Target, L-2,4-diaminobutyric acid acetyltransferase from Gammaproteobacteria: MRKEKSDTIIREPRLRDSAPLHDLVRRVPPLAENSIYCNLLHCSHFSETCAVAESEGELVAFVTGYLHPKQPNTYFLWQIGVHEHGRGQGLAIRMIQHILARPHCGHVTALEATVSSSNTASRAMFESVAKAEDAQFDLYHAYYPAEVFGTENTITEDRLRIHPLSTPRSFR

Starting binder, a 66-residue minibinder: DDDDEEEYERMLKEAEEQAEYALEEAKKNNDPYIFLEEAERLANKYPKYKQYVYIPFLFAAQKAKQ

Structure prediction before any mutation:
Amino acid sequence: MRKEKSDTIIREPRLRDSAPLHDLVRRVPPLAENSIYCNLLHCSHFSETCAVAESEGELVAFVTGYLHPKQPNTYFLWQIGVHEHGRGQGLAIRMIQHILARPHCGHVTALEATVSSSNTASRAMFESVAKAEDAQFDLYHAYYPAEVFGTENTITEDRLRIHPLSTPRSFR
Amino acid sequence: DDDDEEEYERMLKEAEEQAEYALEEAKKNNDPYIFLEEAERLANKYPKYKQYVYIPFLFAAQKAKQ
């Protein structure tokens, strides 16, 4: 079903989205660039836990992530970006909700992510997700997480948790 | 439960080792699809943990940025 405000479509990525996703990430600073191998994985083996937003044949937003290996009911959001052309449509919240509603994510009751302590825009976006899900937002100040994730930034990464998430619903 | 945890740990260790190997092979051959094929092969070996096999491959791919 099309959104009344625009023709933007949210869907799983496909392998052929690997190059467009690579280009999109480069256009949404300050996100760290991913290697081609990361993009191939997100658009293939991780496609059920990722989303892209497409408008007029162009990718304008994305979410990448996976099911947390040590926390069985937790979705870990790896990266999220909304290009300028996709702003003003609630795409971040819509993409996350699209992922959480999938049968593959039917057991998920929490979302976690890391965010740079200085990235207030991303933190505000996740707070908006928590409000949309009527969930609690917890923020944990973590030292030296950059070394764990291999990022290039030297700034302390915070960990956030949004919980409890409602039971996902089928849209079909 | 102990059997499940032992299989998960074996899978995790093998995935970490095979991801590094697969990345090197993909670079040597200039064929990034080798990396995907090795991830899928290992996922098929551990079907109970299929969604978790790919995570060590993602971290290996992230570290490949130098």
């Amino acid at each position: 079903m099309r959104k009344e405000k625009s023709d933007t479509i949210i869907r799983e990525p496909r392998l052929r989205d690997s190059a467009p996703l690579h280009d999109l990430v480069r256009r949404v600073p300050p996100l760290a660039e991913n290697s081609i191998y990361c993009n191939l994985l997100h658009c293939s083996h991780f496609s059920e836990t990722c989303a892209v937003a497409e408008s007029e044949g162009e990718l304008v937003a994305f979410v990448t992530g996976y099911l947390h290996p040590k926390q069985p009911n937790t979705y870990f959001l790896w990266q999220i970006g909304v290009h300028e052309h996709g702003r003003g449509q609630g795409l971040a919240i819509r993409m996350i909700q699209h992922i959480l509603a999938r049968p593959h994510c039917g057991h998920v009751t929490a979302l976690e992510a890391t965010v740079s302590s200085s990235n207030t825009a991303s933190r505000a976006m996740f707070e908006s997700v928590a409000k949309a899900e009527d969930a609690q937002f917890d923020l944990y100040h973590a030292y030296y997480p950059a070394e764990v994730f291999g990022t290039e930034n030297t700034i302390t990464e915070d960990r956030l948790r949004i919980h409890p998430l409602s039971t996902p619903r089928s849209f079909r | 439960d102990d059997d499940d945890e032992e299989e998960y740990e074996r899978m995790l260790k093998e995935a970490e080792e095979q991801a590094e190997y697969a990345l090197e092979e993909a670079k040597k051959n200039n064929d990034p699809y080798i990396f995907l094929e090795e991830a899928e092969r290992l996922a098929n070996k551990y079907p109970k943990y299929k969604q978790y096999v790919y995570i060590p491959f993602l971290f290996a791919a992230q570290k490949a940025k130098q």

The site on the target was largely hydrophobic and aromatic. Helical residues Tyr37, Cys38, Leu40, Leu41, His42, His45 and Phe46 lay alongside strand residues Tyr66 and Trp78, with loops around Ser35 and Pro69 at the edges. All structures and binding effects here were predicted from computer-built interfaces, not measured.

Each candidate carried one or more binder swaps and was compared with the incumbent, the best design up to that point.

## Candidate 1: position 65

The swap p.Lys65Glu scored level with the starting design and was not kept. Lys65 had hydrogen-bonded to the backbone of target Glu33. Glutamate bonded to the target's Ser35 backbone instead, but sat near Glu33's like charge. Elsewhere, binder Glu5 and Glu9 gained salt bridges to target Lys70, so gains and losses may have cancelled.

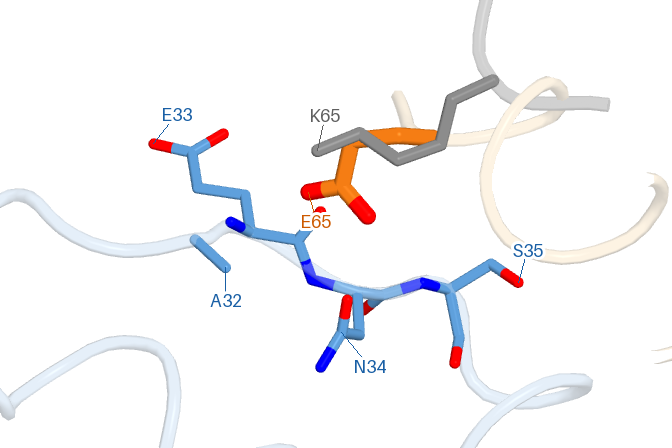
Position 65 with p.Lys65Glu (old side chain gray, new orange) beside target Glu33, Asn34 and Ser35 (blue). The close-ups each come from a single predicted structure, whose polar contacts are dashed; a bond that most other predictions lack is treated as absent in the text.

## Candidate 2: positions 35, 40, 58, 59

Together, p.Phe35Leu, p.Glu40Gln, p.Leu58Val and p.Phe59Trp underperformed in silico, with no reliable docking. Leu58 had nestled among target Cys38, Leu41, His42, Phe46, Tyr66 and Trp78. A shorter valine might have underfilled that pocket, though no swap was isolated.

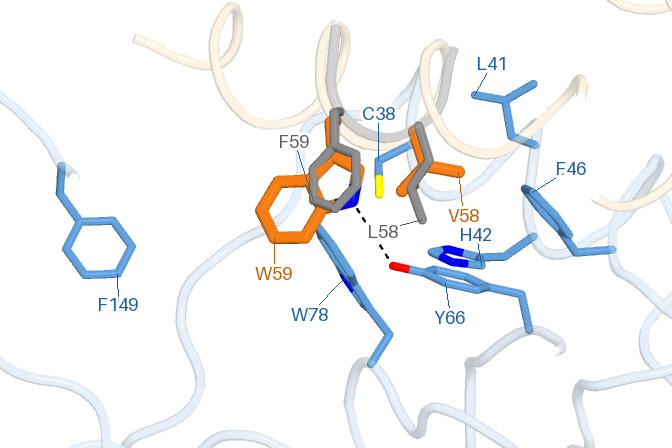
The swaps p.Leu58Val and p.Phe59Trp amid target Leu41, Phe46, Tyr66 and Trp78.

## Candidate 3: positions 33, 51

Pairing p.Tyr33Pro with p.Gln51Ile scored far below the incumbent, and the binding mode became uncertain. Tyr33 had rested on target Leu15, while Gln51 only grazed target Phe46 and Leu67. Proline removed an aromatic ring and a backbone hydrogen-bond donor, making it a plausible but unproven cause.

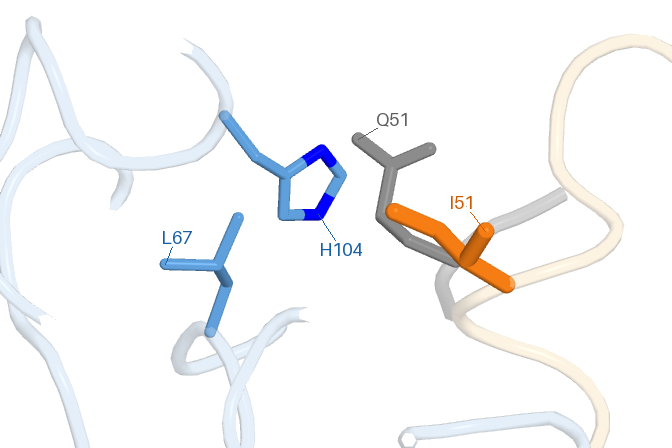
The swap p.Gln51Ile near target Leu67 and His104.

## Candidate 4: positions 27, 35, 55, 65

With p.Lys27Ser, p.Phe35Asp, p.Ile55Leu and p.Lys65Glu, the design underperformed badly in silico. No dependable complex emerged. Phe35 had covered target Tyr37 and Leu41, where a charged aspartate would be costly to bury. Changes to Lys27, against target Tyr37, and Ile55, against target Phe46, could also have contributed.

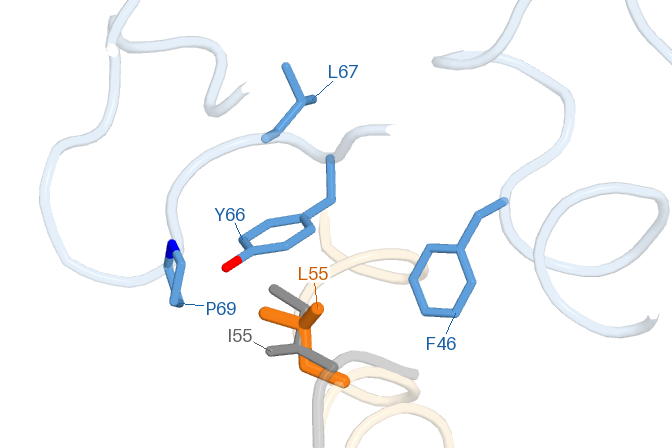
The swap p.Ile55Leu with target Phe46, Tyr66 and Pro69.

## Candidate 5: positions 23, 33, 36, 40

The set p.Leu23Val, p.Tyr33Phe, p.Leu36Ala and p.Glu40Lys scored far lower, without a trustworthy placement. Leu23 had touched target Tyr37, and Leu36 had spanned target Leu40 and Leu41. Shrinking both probably thinned the hydrophobic contact, while the swap at 40 reversed the charge facing target His45.

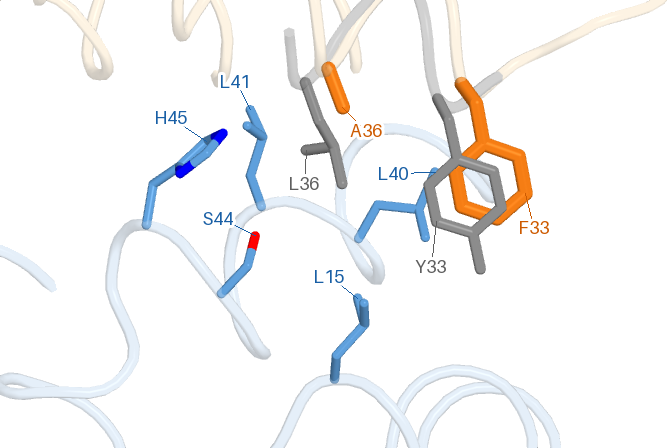
The swaps p.Leu36Ala and p.Tyr33Phe near target Leu15, Leu40 and Leu41.

## Candidate 6: positions 52, 66

Combining p.Tyr52Phe and p.Gln66Asn outperformed the starting design in silico, and both were carried forward. Either ring at 52 lay against target Pro69, a pairing that needs no hydroxyl. Neither residue at 66 held a lasting contact, so the contacts did not explain the gain.

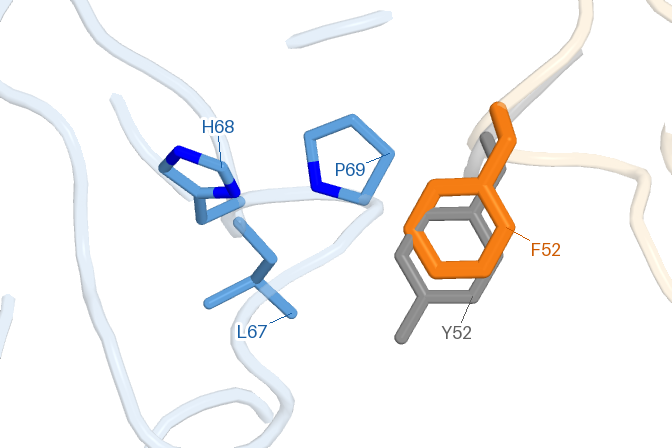
The swap p.Tyr52Phe beside target Leu67, His68 and Pro69.

## Candidate 7: positions 35, 36, 39, 58

This candidate carried p.Phe35Gln, p.Leu36Phe, p.Ala39Val and p.Leu58Met, and scored well below the incumbent. Its position on the target was unresolved. Binder residues 35, 36 and 58 had all converged on target Leu41, and changing their polarity, bulk and flexibility at once may have spoiled that fit.

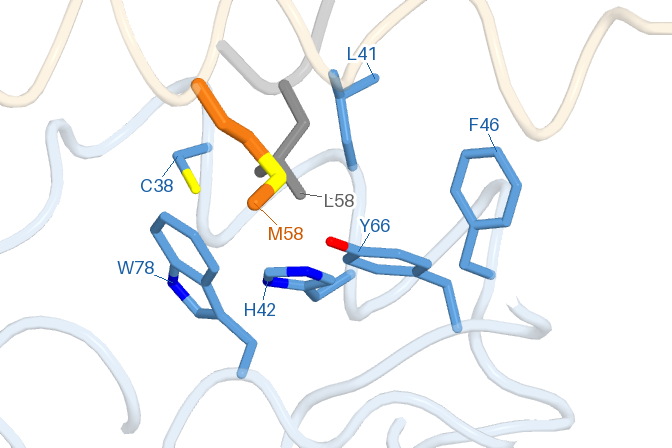
The swap p.Leu58Met among target Cys38, Leu41, His42, Phe46, Tyr66 and Trp78.

## Candidate 8: positions 23, 26, 35, 64

The swaps p.Leu23Trp, p.Ala26Gln, p.Phe35Val and p.Ala64Glu underperformed heavily in silico, giving no credible docking. Leu23, Ala26 and Phe35 had surrounded target Tyr37. Enlarging the first two while shrinking the third could have distorted the space that held its ring.

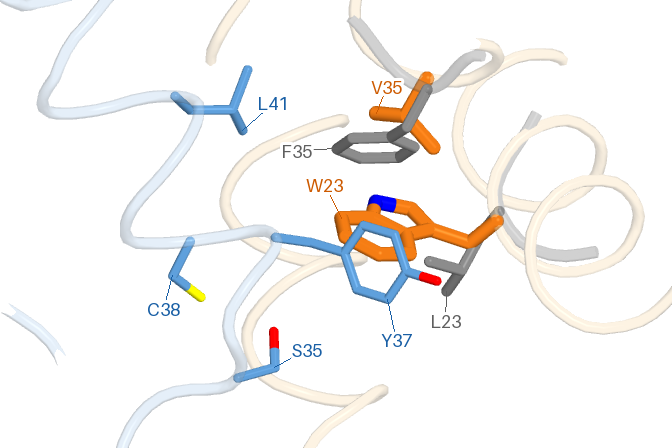
The swaps p.Leu23Trp and p.Phe35Val, overlaid on the earlier design's pose, near target Tyr37 and Leu41.

## Candidate 9: position 55

Alone, p.Ile55Val scored about even with the incumbent, which stayed. Valine kept isoleucine's contacts with target Phe46, Tyr66 and Pro69, suggesting the extra carbon was dispensable. Binder Tyr8 gained a hydrogen bond to the target's Pro69 backbone, without a clear payoff.

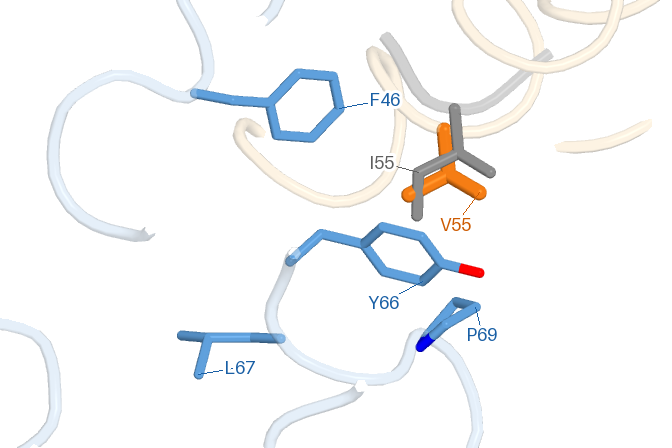
The swap p.Ile55Val against target Phe46, Tyr66 and Pro69.

## Candidate 10: positions 26, 27, 36, 57

Introducing p.Ala26Asn, p.Lys27Met, p.Leu36His and p.Phe57Leu put the design far below the incumbent in silico. No convincing interface remained. Ala26 had met target Tyr37, and Leu36 target Leu40 and Leu41, so larger or more polar replacements may have suited those surfaces poorly. Phe57's ring, previously on target Leu41, was also removed.

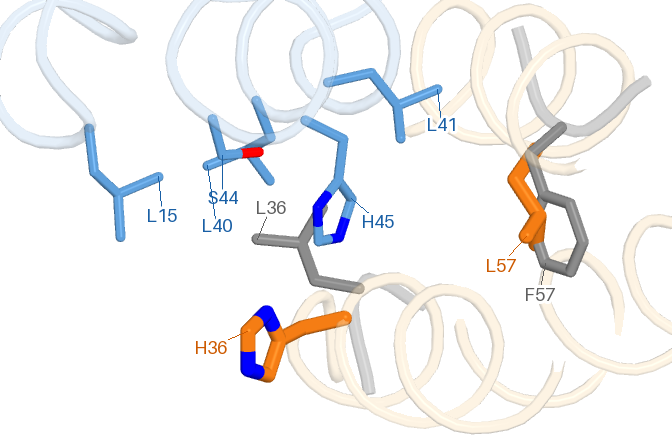
The swaps p.Leu36His and p.Phe57Leu, overlaid on the earlier design's pose, near target Leu40, Leu41 and His45.

## Candidate 11: position 61

The single swap p.Ala61Gly scored above the incumbent and replaced it. Glycine gave up alanine's packing against target Tyr37 and Cys38 but kept the backbone hydrogen bond to target Ser35. Binder Glu40 and Tyr54 gained hydrogen bonds to target His45. Glycine usually costs helix stability, but losing the methyl may have let the binder settle more favorably.

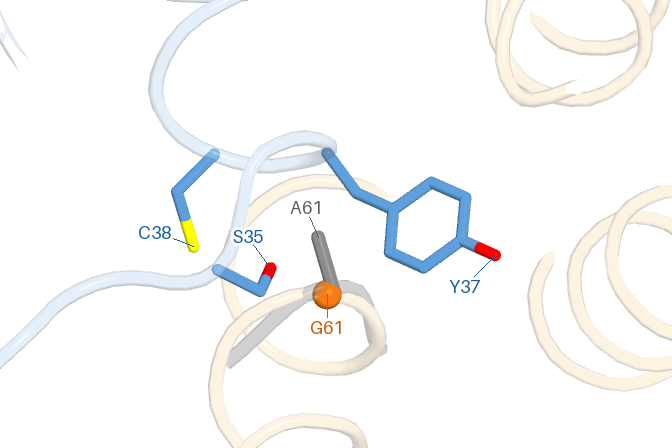
The swap p.Ala61Gly beside target Ser35, Tyr37 and Cys38.

## Candidate 12: positions 9, 26, 33, 40

A design with p.Glu9Gln, p.Ala26Lys, p.Tyr33Arg and p.Glu40Leu underperformed sharply in silico and could not be placed reliably. The swaps removed the groups behind Glu9's salt bridge to target Lys70 and Glu40's hydrogen bond to target His45. They also put charges where binder residues had packed against target Tyr37, Leu15 and Leu40. Any of these could have mattered.

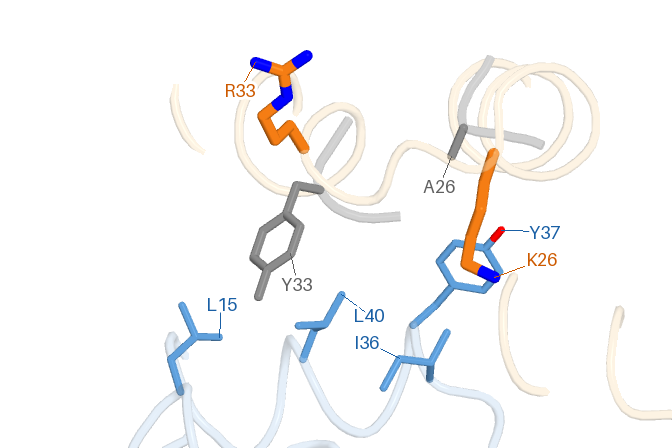
The swaps p.Tyr33Arg and p.Ala26Lys, overlaid on the earlier design's pose, near target Leu15, Tyr37 and Leu40.

## Candidate 13: positions 35, 51, 62, 65

Here p.Phe35Ile, p.Gln51Arg, p.Gln62Glu and p.Lys65Arg scored far below the incumbent, leaving the docking in doubt. The binder lost the ring that covered target Tyr37 and Leu41, and gained an acid where neutral Gln62 had met target Trp78. Both were plausible liabilities, though neither was tested alone.

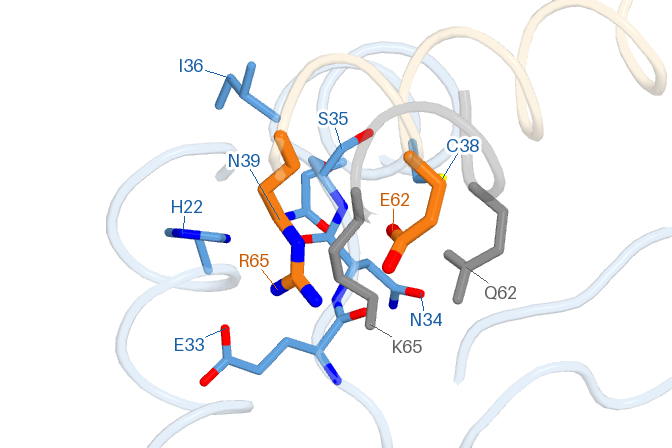
The swaps p.Gln62Glu and p.Lys65Arg, overlaid on the earlier design's pose, near target Glu33, Ser35 and Cys38.

## Candidate 14: position 39

By itself, p.Ala39Ile underperformed by a wide margin in silico. Ala39, in the second helix, had made no persistent target contact, and the variant had no well-defined binding mode. The contacts offered no explanation, although the larger side chain may have fitted poorly among this design's neighboring residues.

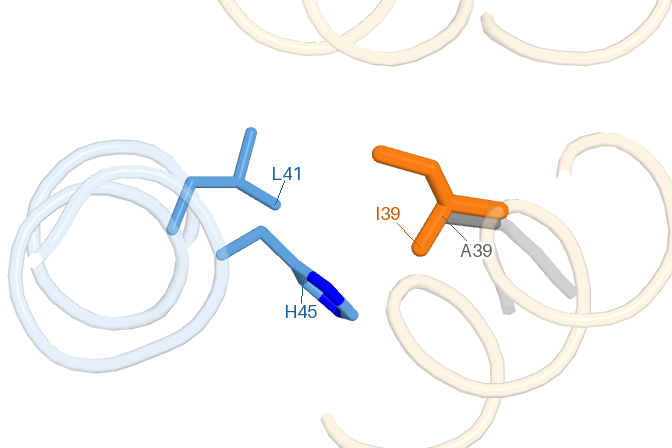
The swap p.Ala39Ile near target Leu41 and His45.

## Candidate 15: positions 18, 23, 39, 56

Together, p.Gln18Ser, p.Leu23Ile, p.Ala39Ile and p.Pro56Ile outperformed the incumbent in silico, and all were kept. Ile39 now packed against target Leu41 and His45, Ile56 reached target Phe149, and Ile23 preserved the contact with target Tyr37. Ser18 stayed off the interface.

Since p.Ala39Ile had scored poorly alone, its effect evidently depended on context. Replacing Pro56 might have relaxed the third helix enough to accommodate it, but no variant tested that separately.

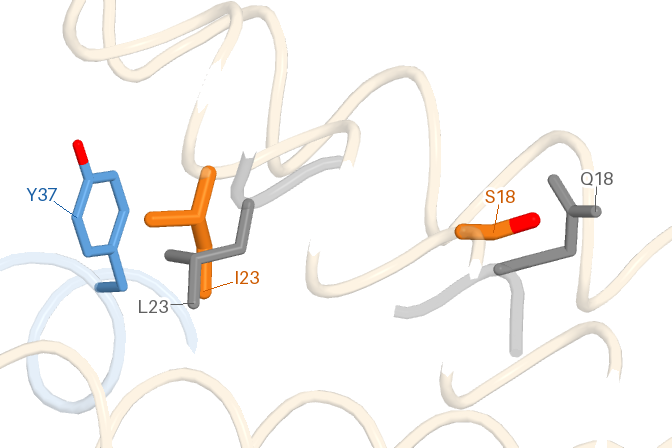
The swaps p.Leu23Ile and p.Gln18Ser, shown with target Tyr37.

## Candidate 16: positions 16, 59

The pair p.Glu16Tyr and p.Phe59Gln scored below the incumbent. Phe59 had packed against target Trp78 and Phe149. Glutamine kept Phe149 and hydrogen-bonded to its backbone, but lost Trp78, while Tyr16 merely brushed Phe149. The new bond may not have repaid the lost aromatic packing.

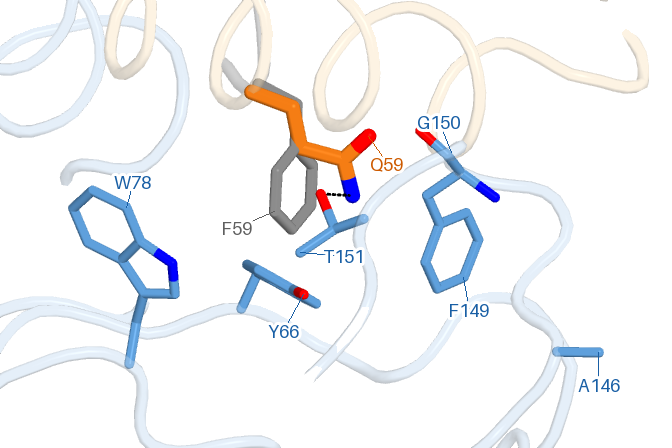
The swap p.Phe59Gln near target Tyr66, Trp78 and Phe149.

## Candidate 17: position 55

Tried again, p.Ile55Val outperformed the incumbent in silico and was adopted. Valine retained target Phe46, Tyr66 and Pro69 but no longer touched target Phe149. Binder Pro32 gained contact with target Ile36, and binder Leu36 with target Leu41. The swap had been neutral in candidate 9, so the intervening changes may have made a smaller side chain the better fit.

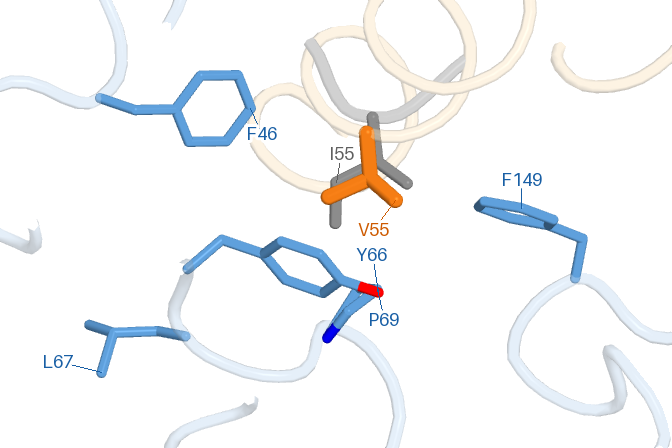
The swap p.Ile55Val with target Phe46, Tyr66, Pro69 and Phe149.

## The resulting design

Candidate 17 was the overall best, scoring far above the start with a confidently predicted interface. It carried p.Gln18Ser, p.Leu23Ile, p.Ala39Ile, p.Tyr52Phe, p.Ile55Val, p.Pro56Ile, p.Ala61Gly and p.Gln66Asn.

Final sequence: DDDDEEEYERMLKEAEESAEYAIEEAKKNNDPYIFLEEIERLANKYPKYKQFVYVIFLFAGQKAKN

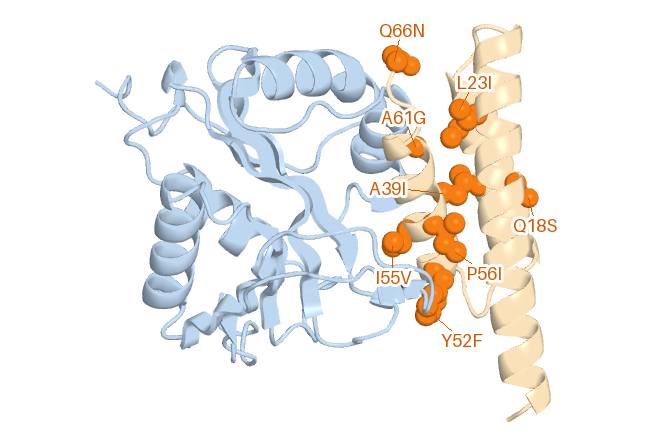
The final complex, with the target pale blue, the binder pale orange and side chains that differ from the start as orange spheres.

## What the predictions favored

The predictions favored a close-fitting hydrophobic face. Binder Leu58 filled the central pocket, with Val55 against target Phe46, Tyr66 and Pro69, Phe52 on target Pro69, and Phe59 on target Trp78. Binder Ile23, Ala26, Pro32 and Phe35 enclosed target Tyr37, while Leu36 and Ile39 covered target Leu41 and His45. The benefits at 39 and 55 depended on the surrounding sequence.

At the rim, the favored design used glycine at 61, bonding through its backbone to target Ser35. Binder Glu40 hydrogen-bonded to target His45, and Gln51 to the target's Leu67 backbone.

The predictions argued against putting charged or polar groups on the hydrophobic face, enlarging Ala26, or replacing Phe35, Leu36 or Leu58. Those warnings all came from candidates with several swaps, so they applied more firmly to the combinations than to any one residue.